The target is a PA2169 family four-helix-bundle protein from Chitinophaga.

Target sequence: MLQEDKLVILLNDLVKINNDRIEGYKKAKTATDNADVKALFQHMMNDSVKYVTELNHLLLELGADTGNQDTTFSGKIYRTWMAIKTTLTGTDRYTLFSACEYGEDAVQRAYGDALSSDVPMSYHIREVLGNQREQLKEAHDTIKSYRDVVNQ

Starting minibinder: LRELLELYREQQRELDEIYVRTMREIREHYGDRDRERYRKEARGNVEAYRFFSRLVTEEYVRRVRRALAQ

Predicted complex (target, then binder):
Amino acid sequence: MLQEDKLVILLNDLVKINNDRIEGYKKAKTATDNADVKALFQHMMNDSVKYVTELNHLLLELGADTGNQDTTFSGKIYRTWMAIKTTLTGTDRYTLFSACEYGEDAVQRAYGDALSSDVPMSYHIREVLGNQREQLKEAHDTIKSYRDVVNQ
Amino acid sequence: LRELLELYREQQRELDEIYVRTMREIREHYGDRDRERYRKEARGNVEAYRFFSRLVTEEYVRRVRRALAQ
């Protein structure tokens, strides 16, 4: 009973993290004029939209008519890491990708915490979250690679 | 250089405002309700603020160096 409520909270937290990621990359796209970088950032947004869809499907399967879990959780910290406007950083890609990499680190920690928690979850749910985490790891490594190359 | 300094100050002010607003929201949401969650979120806010403040400062220093080299 309380365990099922904890699982719903955990899944909703991951939904919020992905929504923050979407907004972060939306702002990051305005920080660059490079079409290839814009396309990369759009791809990151599209992935999180897919993850949100998958997470909401899991919530529906749990019979969770949670609607919006009322949290003013500081997930805003992830949205605001892109609050550094492009005025100083618009021409320095290292700074832009460093901010993105910080956000990707936070997402990795959120998924790691979820998967390592003692909240019981079915194999299906664990597999969905695990697949999302692996895809996000690839995204993290891609952003880090862009940062490291631009620093040269 | 004057324009660069003004841009830097604007960025720092924005970071300060985000930090203060976020800390207030964390306190209002978790304050007495969930002390452990409050401490975790507050620490995260401090760490993010320090990271982005350093990032903005380093960019400013790079731009000043570039301007003086010309």

All structures and changes in binding described here are computer predictions, not measurements.

## Variant 1: F51H

F51, on the binder's second helix, packs against S98 and Y102 of the target. Swapping it for histidine leaves predicted affinity about the same, so the starting sequence remains the working design.

H51 still lies against Y102 and hydrogen bonds to the backbone of S98. Elsewhere, binder L15 and I18 pick up target W81 and I77, and binder E47 forms a salt bridge with target R109. Histidine's flat ring probably stands in adequately for the phenyl group.

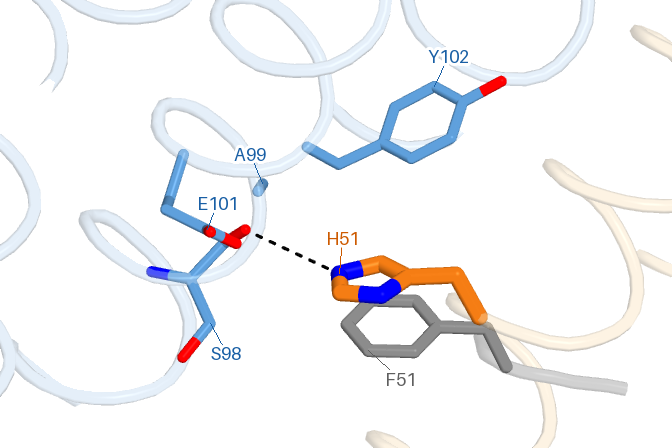
F51H beside target S98, A99, E101 and Y102, with the old side chain gray, the new one orange and the target's residues blue. Only one of the repeated predictions is pictured each time, with dashes for its possible hydrogen bonds; the text follows the consensus of the predictions, so the two can differ.

## Variant 2: E41S

Binder E41, also on the second helix, rests against target S74 and hydrogen bonds to it. Serine here is disfavored by the calculation.

The variant cannot be placed on the target with confidence, so its contacts are unknown. Serine may fall short of S74, and it also supports a helix less well than glutamate.

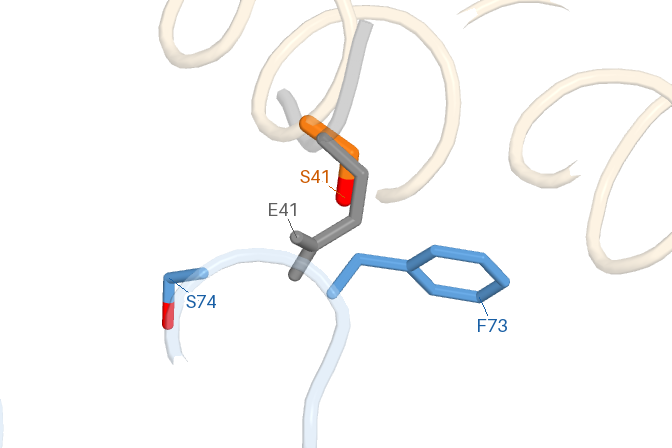
E41S with target F73 and S74.

## Variant 3: E41A

The same glutamate, with its hydrogen bond to target S74, now becomes alanine. The swap is expected to make little difference to affinity and is not kept.

A41 has no lasting contact with the target, while binder L15 gains one with target W81. The S74 bond thus looks dispensable in this design. Alanine's strong preference for helices may be why it fares better than serine.

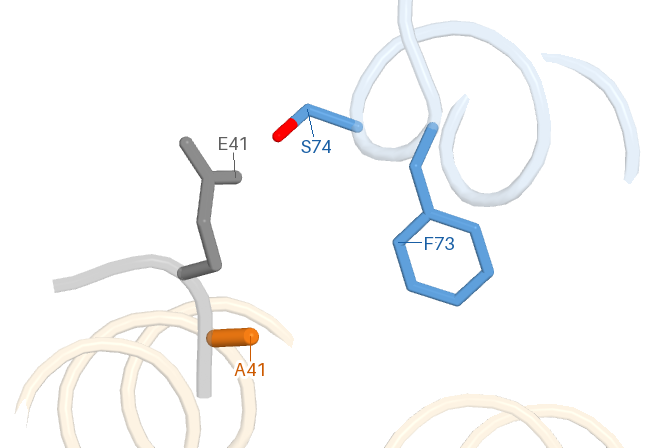
E41A near target F73 and S74.

## Variant 4: E41G

Glycine removes altogether the binder side chain that meets target S74. Predicted affinity is lower.

As with serine, no reliable binding arrangement emerges. The swaps at this position suggest that the starting design needs a stable helix here more than a particular contact, and glycine is especially apt to loosen one.

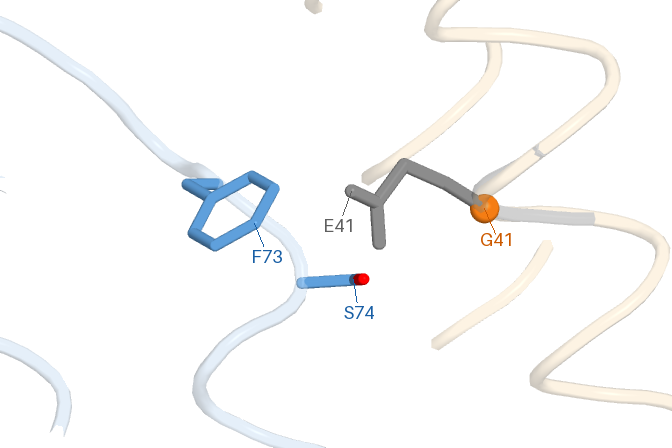
E41G, overlaid on the earlier design's pose, with target F73 and S74.

## Variant 5: I18V

I18, on the binder's first helix, packs against target T80. Valine, one carbon smaller, is strongly favored by the calculation, and this variant becomes the working design.

V18 only grazes T80, while on the other helix a backbone hydrogen bond appears between binder A48 and target Y102. Since the swapped residue itself makes less contact, the benefit is probably indirect: reduced bulk may let the two helices settle better against the target.

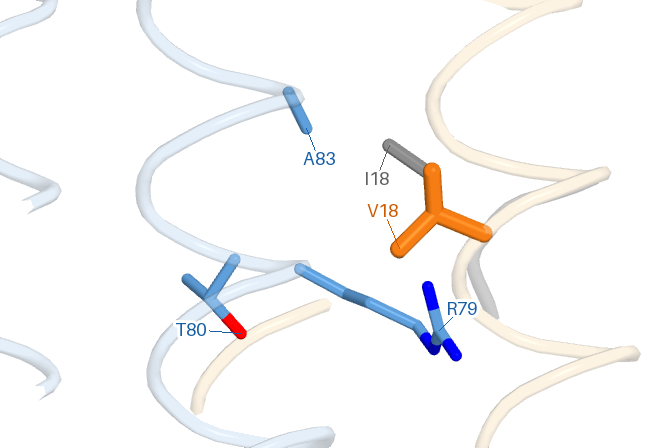
I18V among target R79, T80 and A83.

## Variant 6: E41A

Alanine replaces binder E41 again, this time alongside V18, where the glutamate only brushes target F73. The swap is expected to reduce affinity sharply.

The prediction no longer settles on a dependable complex. So faint a contact with F73 does not explain the loss, and helix preference cannot either. A swap tolerated in one design evidently need not be tolerated in a close relative.

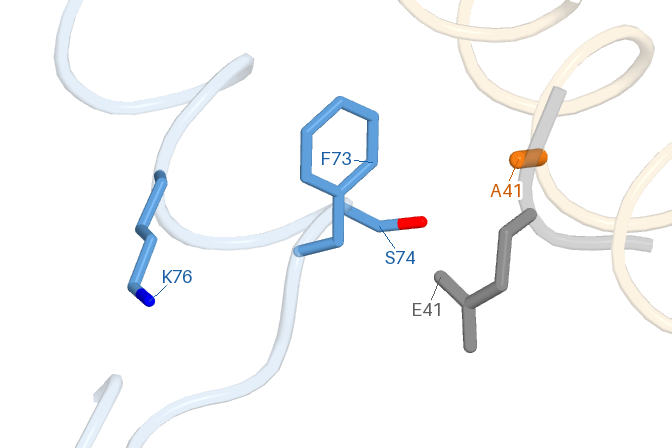
E41A with target F73, S74 and K76.

## Variant 7: F51L

In the working design, the ring of binder F51 lies against target Y102. With leucine in its place, predicted affinity is much lower.

L51 still reaches Y102, but the binder shifts. Its V18 now meets target W81 and I84, and its Y19 also meets W81. The backbone hydrogen bond between binder A48 and Y102 disappears, as does the salt bridge from binder R37 to target D13. Given that histidine is tolerated in the starting design, a flat ring probably matters more here than hydrophobicity alone.

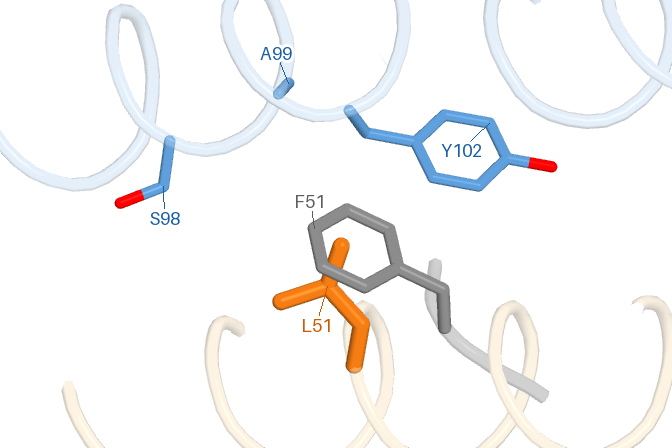
F51L beside target S98, A99 and Y102.

## Variant 8: E14R

E14, on the binder's first helix, has no consistent contact with the target. Arginine is expected to enhance affinity, and the working design now carries R14 along with V18.

R14 packs against target T86. Its long side chain plausibly spans a gap that glutamate leaves open, widening the interface. The swap also reverses a charge, but no salt bridge to the target appears at this position, so packing is the more direct explanation.

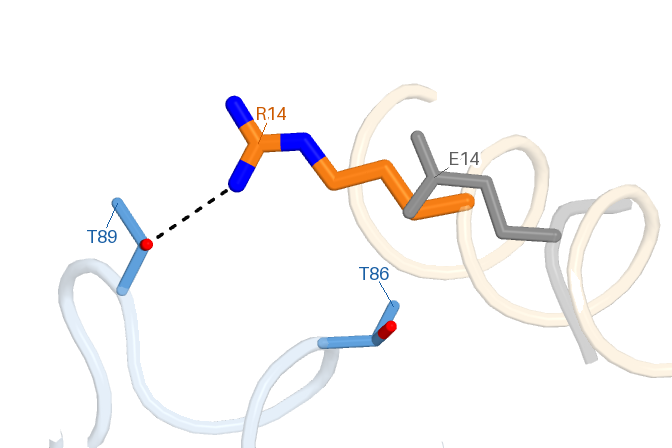
E14R near target T86 and T89.

## Variant 9: S53A

Binder S53 sits on the second helix without engaging the target. The calculation disfavors alanine, so the serine stays.

A53 does not engage the target either, although binder R14 gains a contact with target L88. Alanine would ordinarily suit a helix, and the contacts offer no explanation for the decline.

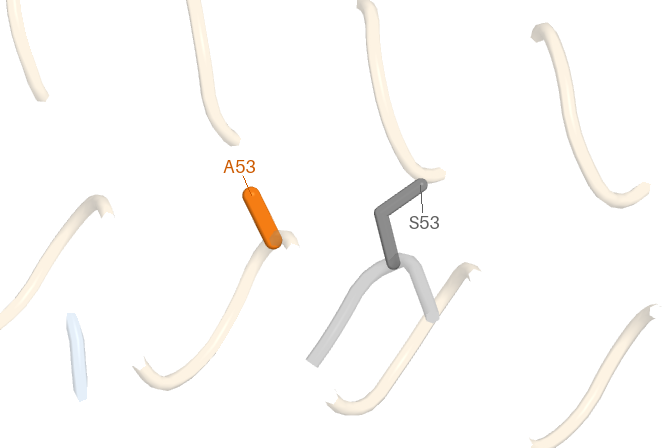
S53A, with no target residue close enough to be drawn.

## Variant 10: E59K

Binder E59, toward the end of the second helix, packs against target T91, D92 and T95. It hydrogen bonds to the backbone of D92 despite lying near that residue's negative charge. Predicted affinity falls steeply when it becomes lysine.

K59 merely skims target L88, T89, G90, D92 and T95, and the binder moves, bringing its I26 against target I77. A positive charge might seem a natural partner for D92, but lysine cannot accept a hydrogen bond from a backbone NH. Glutamate's fit against this loop probably outweighs the repulsion.

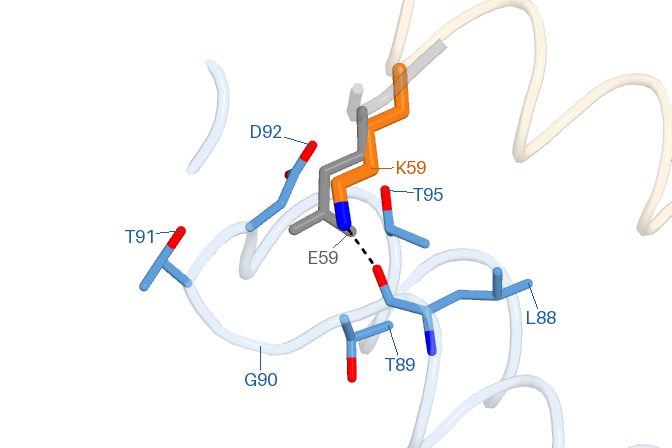
E59K alongside target L88, T89, G90, T91, D92 and T95.

## Variant 11: Y30K

Y30, at the end of the binder's first helix, makes only marginal contact with target F73. Lysine here is heavily disfavored by the calculation.

K30 finds no regular partner on the target, and binder E41 packs against F73 instead. The lost contact seems too small to account for the result. Tyrosine may help brace the turn between the binder's helices, though that is conjecture.

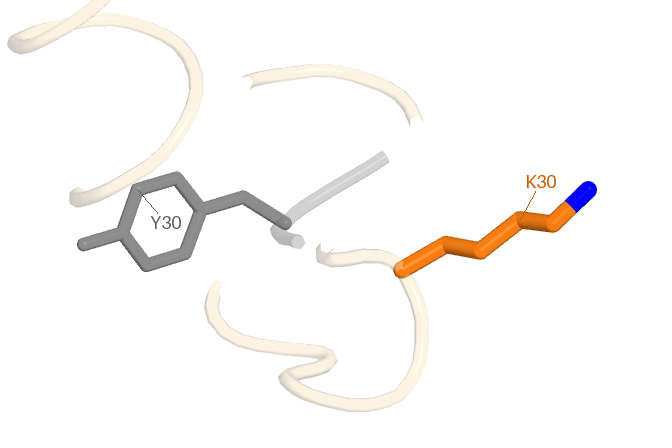
Y30K, with the old binder overlaid on the new pose and no target residue near enough to be drawn.

## Variant 12: L55A

Binder L55 packs against T95, S98 and A99 along a target helix. Trimming it to alanine gives a far lower predicted affinity.

A55 is left just grazing target Y94 and S98. The binder shifts, and its R62 loses a hydrogen bond to T95. New contacts from binder Q11, R14 and V18, to target L88, T87 and W81 respectively, do not compensate. Leucine likely fills the space over these small target side chains and holds the second helix in position.

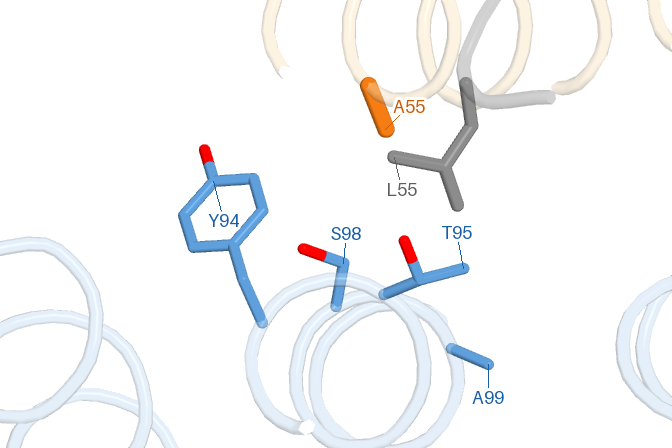
L55A facing target Y94, T95, S98 and A99.

## Variant 13: E59A

Alanine replaces the binder glutamate that lies against target T91, D92 and T95 and bonds to the D92 backbone. A large reduction in affinity is expected.

A59 keeps only slight contact with D92 and T95. At the far end of the binder, Y30 packs against target F73 and E41 hydrogen bonds to target S74. As with lysine, relieving the charge repulsion apparently cannot make up for the lost packing and backbone bond.

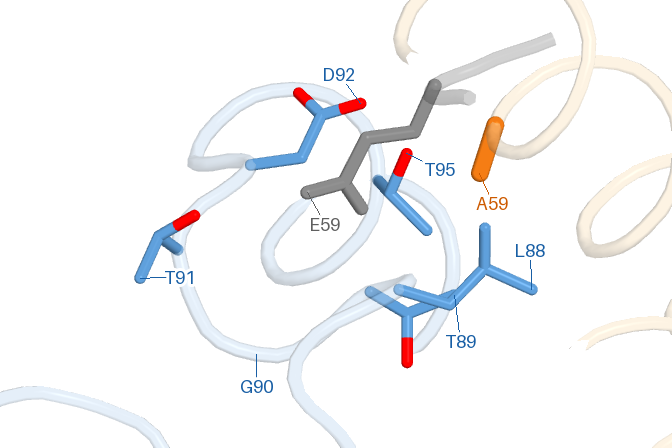
E59A with target L88, T89, G90, T91, D92 and T95.

## Variant 14: F51Q

Binder F51, which rests on target Y102, is swapped for glutamine. The calculation strongly disfavors the change.

The variant's placement is too uncertain to read contacts from. Glutamine can hydrogen bond much as histidine does, but like leucine it has no ring. That fits a preference for an aromatic face against Y102, although histidine is tested only in the starting design.

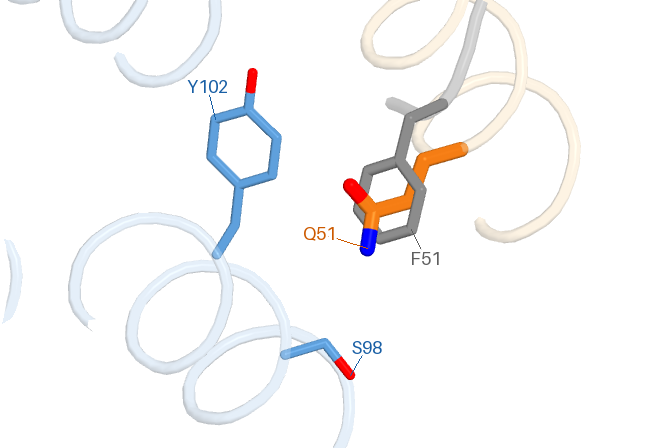
F51Q beside target S98 and Y102.

## Variant 15: E25D

E25, on the binder's first helix, lightly touches target Y78 in the working design. Aspartate keeps the charge on a shorter side chain, and predicted affinity is much lower.

D25 packs against target F73 instead. That exchange of contacts does little to explain so large a drop. Aspartate is a poorer helix former than glutamate and may unsettle this part of the binder.

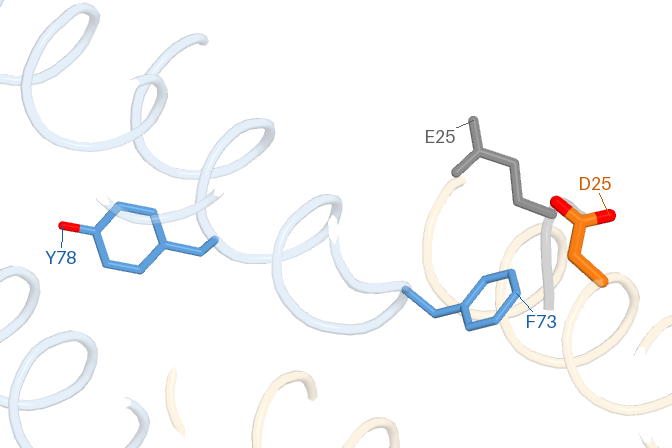
E25D with target F73 and Y78.

## Variant 16: E59N

Asparagine puts a shorter, neutral polar group where binder E59 meets target T91, D92 and T95. This swap is expected to reduce affinity greatly.

N59 packs against T95 and hydrogen bonds to it, but loses T91 and D92. Lysine, alanine and asparagine all give up the bond to the D92 backbone, suggesting that the loop needs a hydrogen bond acceptor with glutamate's reach.

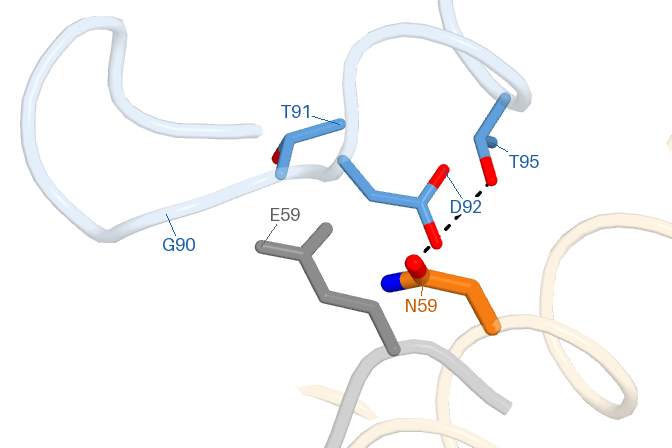
E59N near target G90, T91, D92 and T95.

## The final design and what the target wants

The best design overall is variant 8, which combines I18V and E14R. Its predicted affinity is far higher than that of the starting sequence, and its interface is modelled with confidence.

Final sequence: LRELLELYREQQRRLDEVYVRTMREIREHYGDRDRERYRKEARGNVEAYRFFSRLVTEEYVRRVRRALAQ

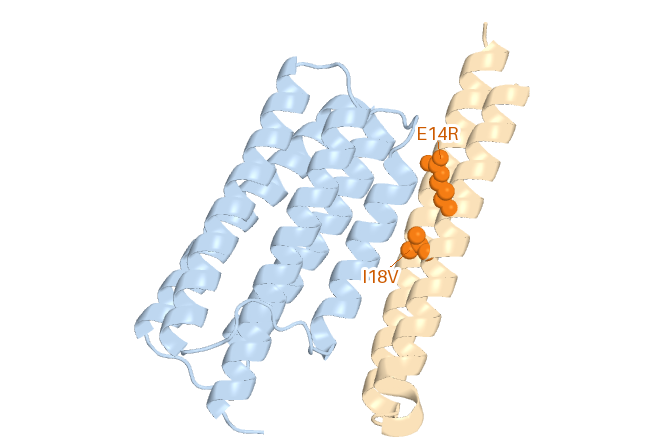
The whole final complex, with the target pale blue, the binder pale orange and the side chains that differ from the start as orange spheres.

The predictions favor a hydrophobic patch on the binder's second helix: an aromatic ring at 51 against target Y102, and leucine's bulk at 55 over target T95, S98 and A99. Binder F52 contacts target A83, I84, T87, A99 and Y102, though no swap tests it.

At the target's loop, they favor glutamate at binder position 59, even beside D92. Its untested neighbors add polar support, with R62 forming a salt bridge to D92 and R63 bonding to the backbone of target G90.

On the first helix, the calculation prefers valine to isoleucine at 18, and arginine at 14 to reach target T86. Binder Q11 and L15 engage the same stretch around target T87. Farther along, target R79 is met by binder T22, I26, N45 and E41, the last through a salt bridge, which is a further reason to keep that glutamate.

The predictions argue against losing the ring at binder position 51, trimming L55 or E41, and replacing E59 merely to relieve a charge clash. They also favor keeping binder E25, Y30 and S53, where the swaps tried lower predicted affinity even though these residues have little or no contact with the target.